Side-chain swaps in a nanobody against a helix-turn-helix protein

An aspartate sets a negative charge between a loop and the hydrophobic face of a helix on the target, a helix-turn-helix protein from Microbacteriaceae. The binder directed at this site is a 113-residue nanobody (VHH). All structures and binding outcomes here are computed estimates, and none has been measured.

Target sequence: MTTTIRVGKFRDLGAIIKAVRESRGIRQEDLAEQLAMSRNYLQDLEKGKPTLYITRLFRAMNVLGITVSVTYTLKREIHPPAERPEAPEAIDRD

Starting nanobody: DVQLVESGGGLVQPGGSLRLSCAASESISNIAILAWYRQGPGEQRELVAVIFISGSTNYADSVKGRFTISRDNAKNMVYLLMSNLRPEDTAVYYCNRESRGPWGQGTQVTVSS

This is the structural model for those sequences.
Amino acid sequence: MTTTIRVGKFRDLGAIIKAVRESRGIRQEDLAEQLAMSRNYLQDLEKGKPTLYITRLFRAMNVLGITVSVTYTLKREIHPPAERPEAPEAIDRD
Amino acid sequence: DVQLVESGGGLVQPGGSLRLSCAASESISNIAILAWYRQGPGEQRELVAVIFISGSTNYADSVKGRFTISRDNAKNMVYLLMSNLRPEDTAVYYCNRESRGPWGQGTQVTVSS
Repeated sequence: MTTTIRVGKFRDLGAIIKAVRESRGIRQEDLAEQLAMSRNYLQDLEKGKPTLYITRLFRAMNVLGITVSVTYTLKREIHPPAERPEAPEAIDRD
Repeated sequence: DVQLVESGGGLVQPGGSLRLSCAASESISNIAILAWYRQGPGEQRELVAVIFISGSTNYADSVKGRFTISRDNAKNMVYLLMSNLRPEDTAVYYCNRESRGPWGQGTQVTVSS
């Protein structure tokens, strides 16, 4: 599913990064390793902890009326719920 | 994974209002993105509204100005307040986290004159 969302807060970018990673089944430590950063640093990024530079950037954009829109694709199955079979699976792996 | 159970659907006349509720089996305080989706007869599931952990919200163009998503972390609830309902809003409505997790059974909303 492809989604476009207006982002007014840096924290929301972190939330989107986490959602995309999770939708692809990528573990936080594996992505951190791929990006050559610590897991804790990636965790802070996904929590959307801004640096002072980033805080000032968003403040400037907001004052000037500049909006940022982010387009991303989630890789989760998008199909109607199967109301037919009654045997719900106890989740083993999520 | 958190289980989400939808409720509050029903039959309503055009122009009417409904509030949908979504009860979570676990704390939603750390869930970064929660959303309402809907699926009409013979249609694909579509995103209706999104609420971030920050409190920011986003809406599909078709529902802007009419629908309001909210979350109550203390009660582990997500809500969708629907106003000025139209026949095209007829669908099964689902609540879920945006990234993953099982779908609930949904709650049927039928808008009929």

Numbering runs sequentially along each chain, with no antibody scheme. The aspartate is target Asp12, and the helical surface continues through Ala15, Ile16, Ala19 and Glu22, alongside strand residues Thr3, Ile5, Arg6, Tyr72 and Leu74. The starting nanobody meets the helix with CDR1, the region from Ile5 to Ile16 with CDR2, and Glu22, Tyr72 and Leu74 with CDR3. Each candidate makes swaps in the template, the best nanobody so far, and is compared with it.

(1) The predicted affinity of Val50Trp/Ser99Tyr comes out far behind the template's. In the template, Val50 of CDR2 rests against target Ile5, while Ser99 of CDR3 lies against target Ala19 and hydrogen-bonds to Glu22. The candidate has no reliable modelled position on the target. Two large rings may crowd spaces that held small side chains, but neither can be singled out.

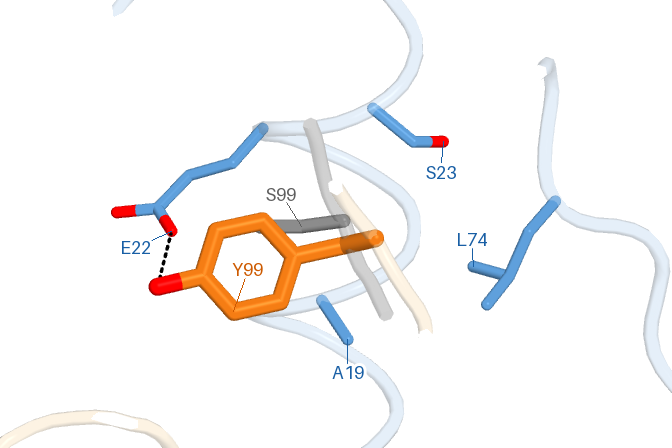
Ser99Tyr with target Ala19, Glu22, Ser23 and Leu74; in the close-ups, the old side chain is gray, the new one orange and the target's residues blue. Throughout, dashed lines are the polar contacts of just the one model drawn; the discussion ignores those that don't recur across predictions.

(2) For Ile33Thr, predicted affinity falls sharply. Ile33 of CDR1 covers target Ala15 and Ile16, and with threonine there the complex cannot be modelled with confidence. A shorter side chain bearing a hydroxyl probably makes a poor partner for this nonpolar stretch of helix.

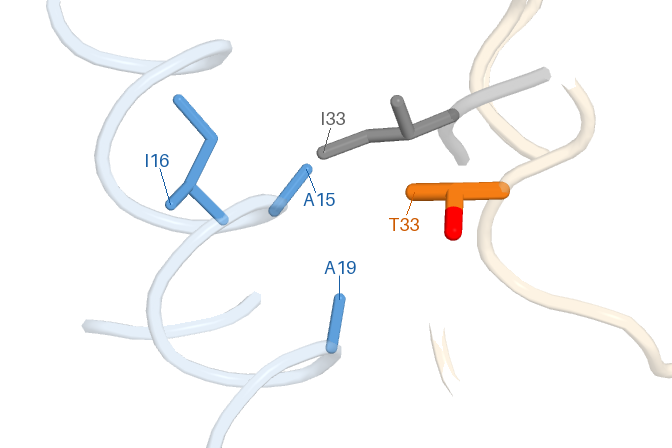
Ile33Thr with target Ala15, Ile16 and Ala19.

(3) Taken as a pair, Glu98Leu/Ser99His is predicted to favor binding. In CDR3, Glu98 gives up its hydrogen bond to target Tyr72 and its contact with Leu74, leaving a leucine that only grazes the target. As the nanobody shifts, His99 leaves serine's partners, Ala19 and Glu22, to lie against target Thr3, Tyr72 and Leu74 and hydrogen-bond to Tyr72. Binder Arg100 gains a salt bridge to target Glu22, while binder Gly101 and Trp103 lose their hold on target Arg76. The gain may come from this exchange of partners, and both swaps enter the template.

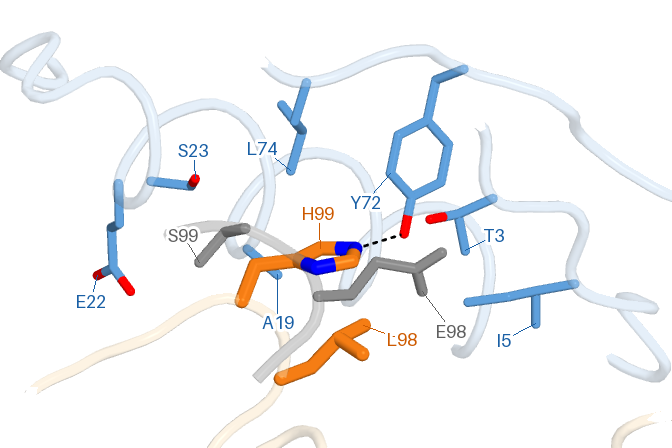
Ser99His and Glu98Leu with target Thr3, Ile5, Ala19, Glu22, Tyr72 and Leu74.

(4) Following Ser54Thr/Thr57Val, predicted binding is enhanced. Thr54 of CDR2 keeps serine's hydrogen bond to target Asp12 and its backbone bond to Lys9, and in a shifted pose it also nestles against Lys9, Arg11 and Asp12. Binder position 57 has no lasting target contact before or after. Threonine's extra methyl group is a plausible source of the gain, although the swaps are not separated. Both are carried forward.

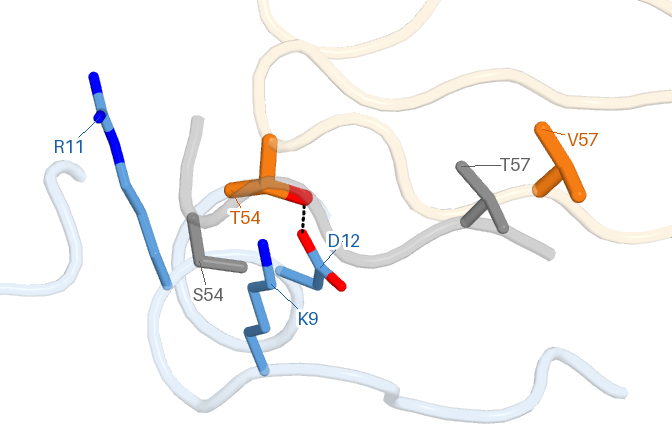
Ser54Thr and Thr57Val with target Lys9, Arg11 and Asp12.

(5) Set against the template, Ser56Arg/Gly101Asp comes out far behind in computed affinity. Arg56 of CDR2 replaces serine's hydrogen bond to target Asp12 with a salt bridge and reaches Val7 and Gly8, but it brings its positive charge close to target Arg6. Asp101 of CDR3 loses glycine's faint contact with target Pro80. The pose moves, and binder His99 and Thr54 lose their hydrogen bonds to target Tyr72 and Lys9, respectively. Repulsion and displacement may together outweigh the new salt bridge.

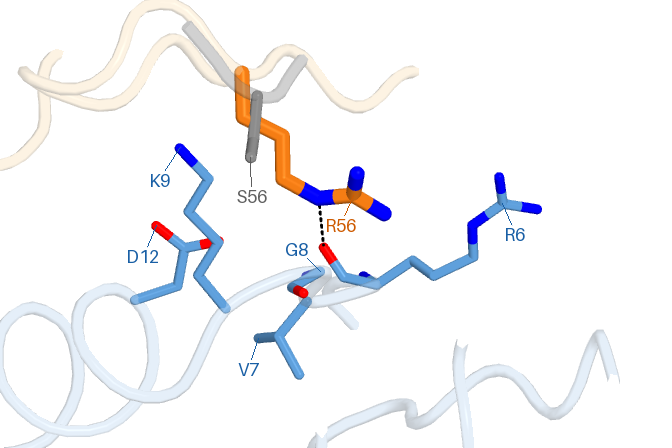
Ser56Arg with target Arg6, Val7, Gly8, Lys9 and Asp12.

(6) For Thr54Ala/His99Leu, modelled affinity drops steeply. Ala54 cannot hydrogen-bond to target Asp12 and retains contact only with Arg11. Leu99 spreads over target Ala19, Val20, Ser23, Tyr72, Leu74 and Ile78, but lacks histidine's hydrogen bond to Tyr72. Binder Lys64 also comes near the like charge of target Arg6. Broader hydrophobic contact apparently fails to make up for the lost polar bonds.

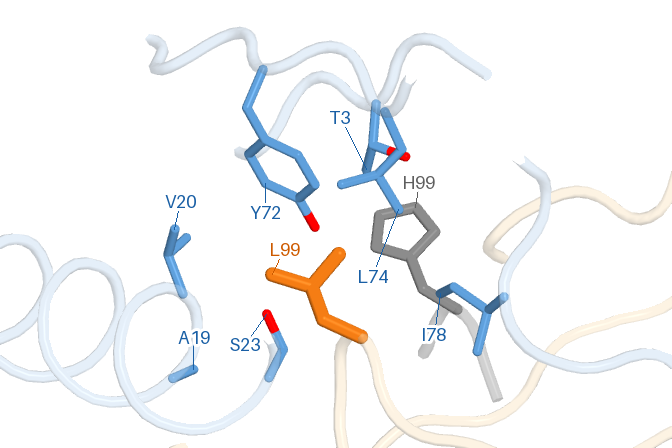
His99Leu with target Thr3, Ala19, Val20, Ser23, Tyr72, Leu74 and Ile78.

(7) Together, Ser56Val/Asn58Trp is predicted to disfavor binding strongly. In the template's CDR2, Ser56 hydrogen-bonds to target Asp12, and Asn58 lies along target Ile5 and Arg6, bonding to the Arg6 backbone. No dependable complex emerges for the candidate. Valine has no hydroxyl to offer, and tryptophan may be too bulky beside the strand, so either could be responsible.

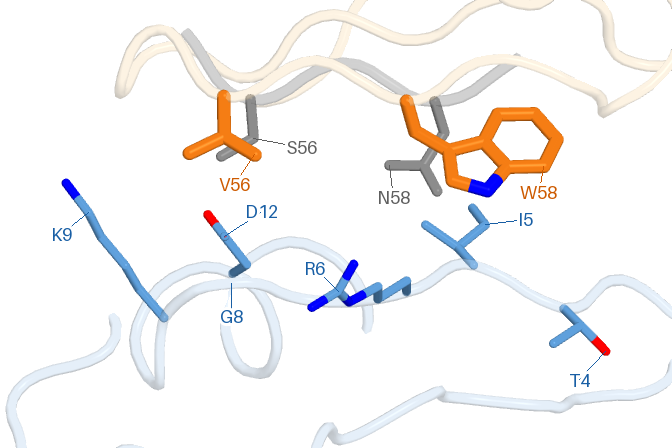
Asn58Trp and Ser56Val with target Ile5, Arg6, Gly8, Lys9 and Asp12.

(8) Following Thr54Gly, predicted binding is reduced. Glycine loses threonine's hydrogen bonds to target Asp12 and Lys9 and only brushes Lys9 and Arg11. This single swap shows that position 54 matters in its own right, probably through both its hydroxyl and its fit, although glycine may also loosen the loop.

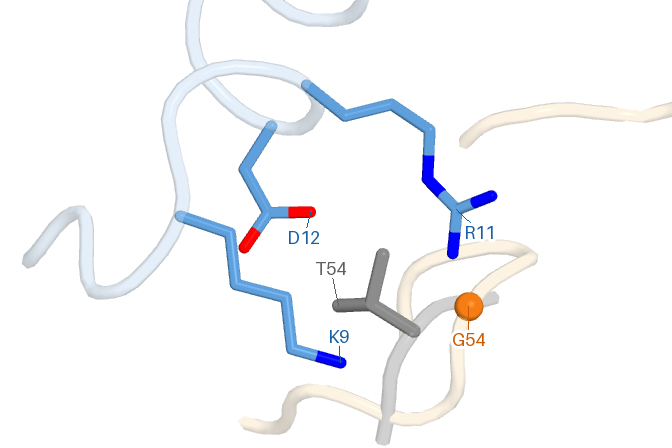
Thr54Gly with target Lys9, Arg11 and Asp12.

(9) The predicted affinity of Ser56Thr comes out ahead of the template's. Thr56 preserves serine's hydrogen bond to target Asp12 and adds contact with Val7. The pose adjusts, bringing binder Leu98 against target Ile5 while binder Thr54 loses its backbone bond to target Lys9. Threonine appears to suit a spot where a carboxylate adjoins a nonpolar side chain, and the swap joins the template.

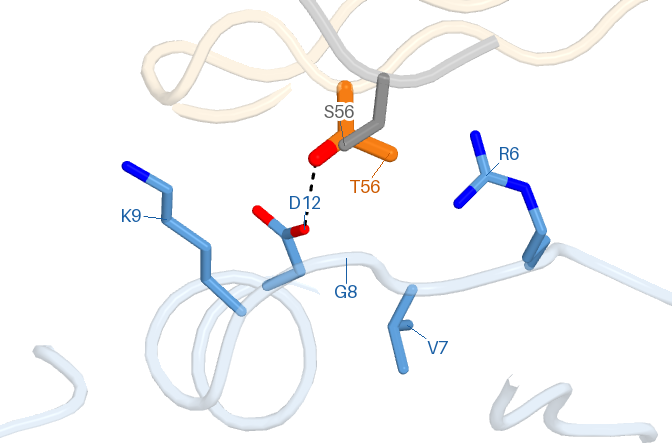
Ser56Thr with target Arg6, Val7, Gly8, Lys9 and Asp12.

(10) For Phe52Tyr/Leu98Val, computed affinity falls a long way. The template's Phe52, in CDR2, sits among target Ile5, Asp12, Ala15 and Ile16, and its Leu98 also meets target Ile5. The candidate cannot be placed reliably. Tyrosine's hydroxyl may find no room in this largely nonpolar patch, and valine shortens the reach of position 98, but the pair does not distinguish these effects.

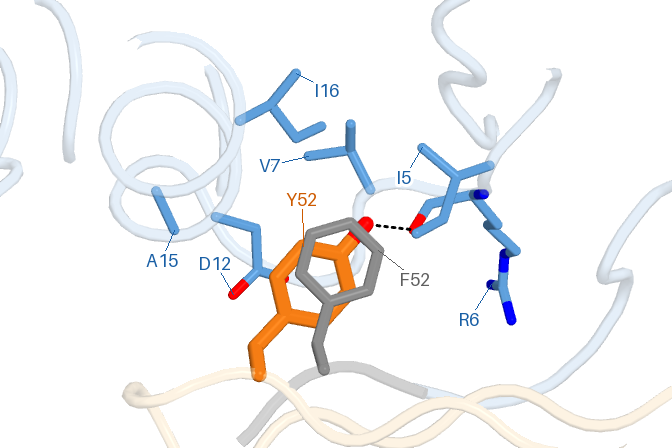
Phe52Tyr with target Ile5, Arg6, Val7, Asp12, Ala15 and Ile16.

(11) In combination, Thr54Ile/Asn58Ser is predicted to disfavor binding heavily. Ile54 still lies against target Lys9, Arg11 and Asp12 but cannot hydrogen-bond to the aspartate. Ser58 keeps asparagine's contacts with target Ile5 and Arg6, including the backbone hydrogen bond. The missing hydroxyl at 54 is the likelier cause, in keeping with the alanine and glycine candidates, though a cost from Ser58 is not excluded.

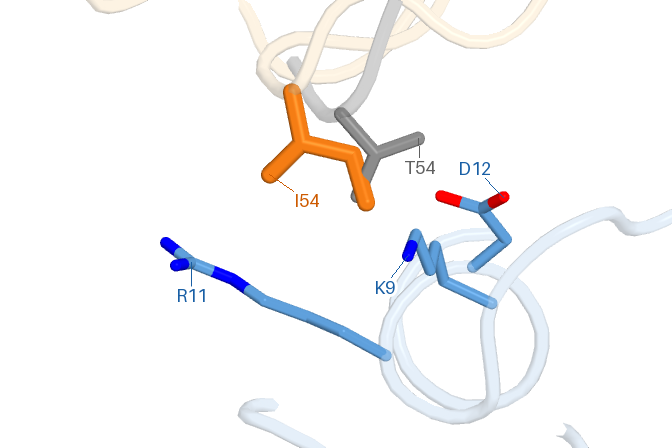
Thr54Ile with target Lys9, Arg11 and Asp12.

(12) Following Ile53Val/Asn58Ile, modelled binding is greatly reduced. Position 53 of CDR2 skims target Arg11 with either side chain. Ile58 loses asparagine's hydrogen bond to the backbone of target Arg6 and scarcely reaches that strand. As the pose shifts, binder Thr56 leaves target Val7 and binder Arg100 loses its salt bridge to target Glu22. The bond at 58 may help hold the whole nanobody in register.

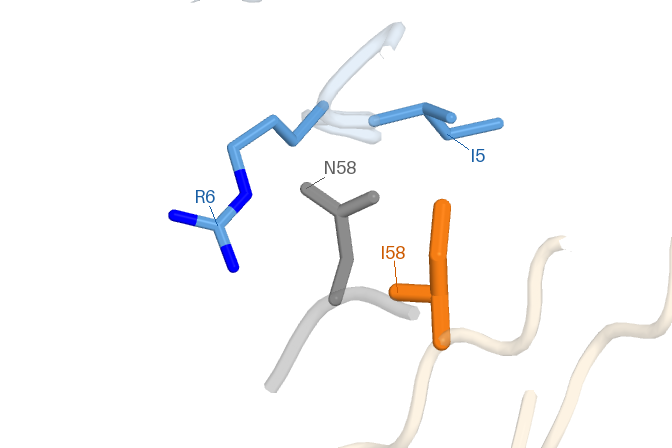
Asn58Ile with target Ile5 and Arg6.

(13) His99Ala/Arg100Tyr comes out far behind the template in predicted affinity. In an altered pose, Ala99 touches target Ala19 and Leu74 but loses histidine's contact with Thr3 and its hydrogen bond to Tyr72. Tyr100 rests against target Glu22 without the charge for arginine's salt bridge. CDR3 thus gives up polar links to both strand and helix, and either loss could account for the result.

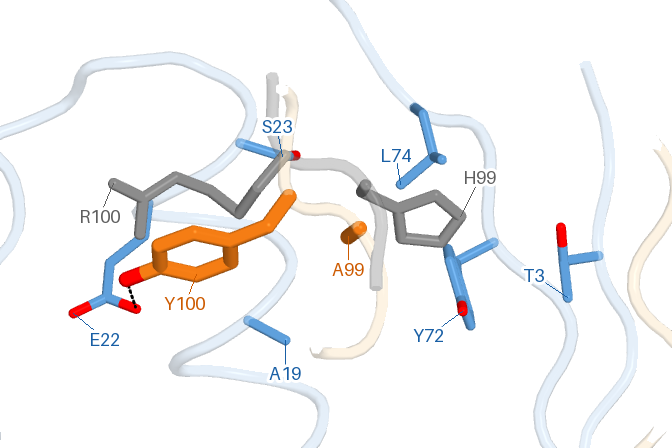
His99Ala and Arg100Tyr with target Thr3, Ala19, Glu22, Ser23, Tyr72 and Leu74.

(14) For Leu98Val, predicted affinity falls. The pose shifts, and the shorter valine loses leucine's contact with target Ile5, making only a glancing approach to Ala19. Leucine's length appears useful here. The decline is smaller than in candidate 10, which suggests that Phe52Tyr adds a penalty in that pair.

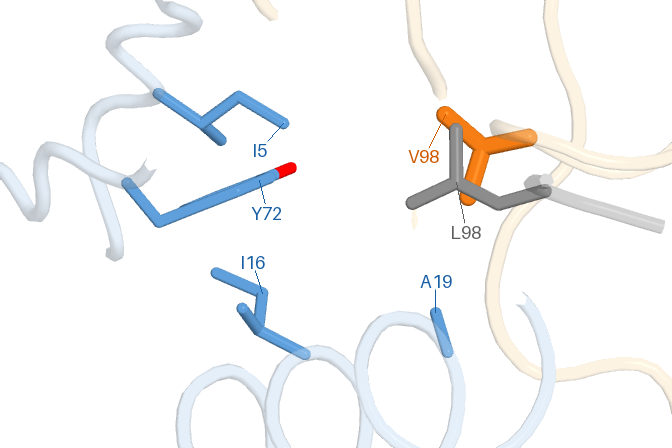
Leu98Val with target Ile5, Ile16, Ala19 and Tyr72.

(15) Taken on its own, Ile33Trp is predicted to disfavor binding. Tryptophan retains isoleucine's contacts with target Ala15 and Ile16 and extends to Ile5 and Ala19. However, the nanobody moves, so that its Phe52 leaves target Ala15 and Ile16 and its Leu98 leaves target Ile5. The large ring seems to gain surface at its neighbors' expense. Together with Ile33Thr, this points to a medium-sized hydrophobic residue at 33.

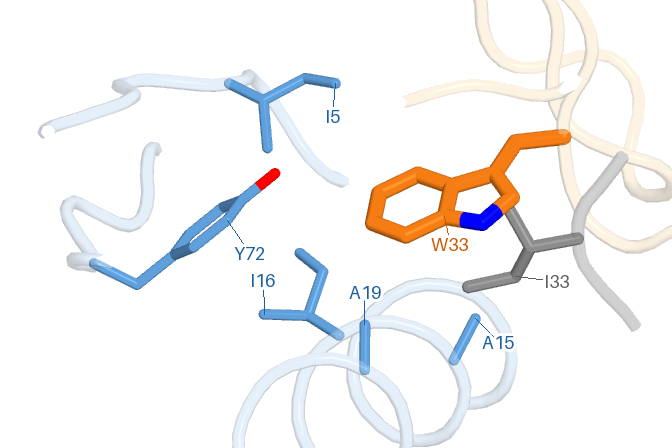
Ile33Trp with target Ile5, Ala15, Ile16, Ala19 and Tyr72.

(16) Following Phe52Leu/Leu98Tyr, computed binding is sharply reduced. Leu52 keeps contact with target Asp12 but loses phenylalanine's contacts with Ile5, Ala15 and Ile16. Tyr98 meets target Tyr72 instead of Ile5. In the shifted pose, binder Ile33 also slides from target Ala15 toward Ala19. The pair probably breaks up the hydrophobic center of the interface.

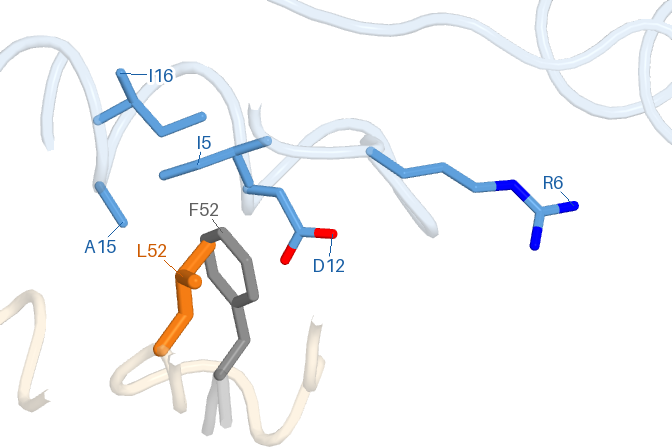
Phe52Leu with target Ile5, Arg6, Asp12, Ala15 and Ile16.

(17) The predicted affinity of Phe52Val/Leu98Arg comes out far behind the template's. The swaps remove both side chains that meet at target Ile5, and no trustworthy arrangement of the complex results. Valine is probably too small to replace the ring, while arginine brings a charge to a nonpolar contact. Their separate costs are unknown.

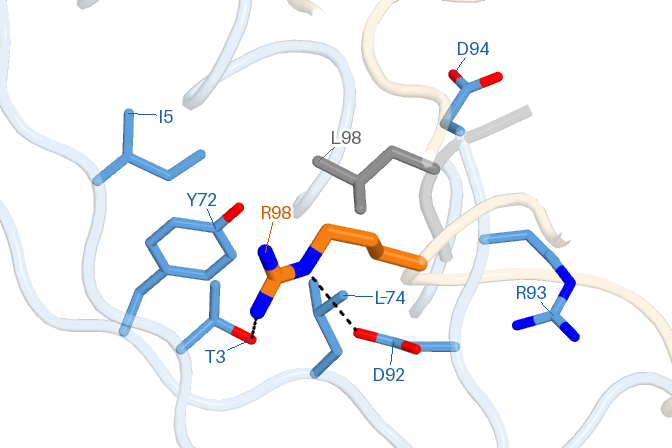
Leu98Arg with target Thr3, Ile5, Tyr72 and Leu74.

The best design overall is candidate 9, which carries Ser54Thr/Ser56Thr/Thr57Val/Glu98Leu/Ser99His. Its predicted binding is far better than that of the starting nanobody, and its interface is modelled with confidence. At the periphery, its framework residues Gln39 and Gln105 also meet target Pro81 and Arg84.

Final nanobody: DVQLVESGGGLVQPGGSLRLSCAASESISNIAILAWYRQGPGEQRELVAVIFITGTVNYADSVKGRFTISRDNAKNMVYLLMSNLRPEDTAVYYCNRLHRGPWGQGTQVTVSS

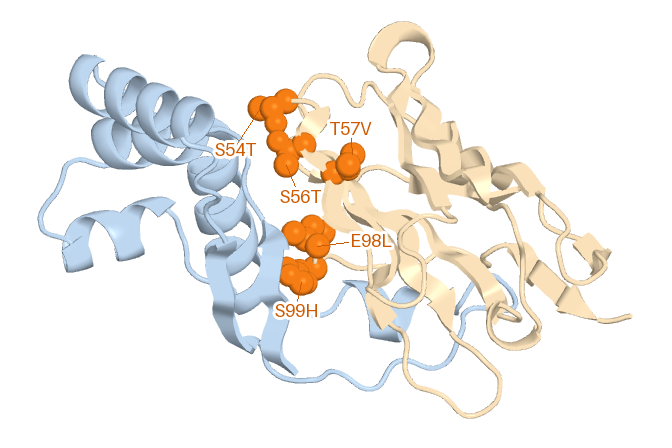
The whole final complex, with the target pale blue, the binder pale orange and the side chains that differ from the start shown as orange spheres.

The predictions favor a closely fitted hydrophobic center bordered by polar links. Over target Ile5, Ala15 and Ile16, they favor isoleucine at binder position 33, phenylalanine at 52 and leucine at 98. At target Asp12, they favor small hydroxyl-bearing side chains at binder 54 and 56, preferably threonine, which combines the hydrogen bond with packing. The best design also uses Asn58 to bond to the target's Arg6 backbone, His99 to cover and bond to target Tyr72, and Arg100 to pair with target Glu22. Support for these three positions, and for 52, comes only from paired swaps.

The predictions argue against a polar or oversized residue at binder 33, a shorter one at 98, and removal of the hydroxyls facing target Asp12. Less certainly, they argue against replacing the phenyl ring at 52 or placing a positive charge near target Arg6. They favor keeping the existing hydrogen bonds and neighboring contacts intact over adding surface with a larger or more hydrophobic side chain.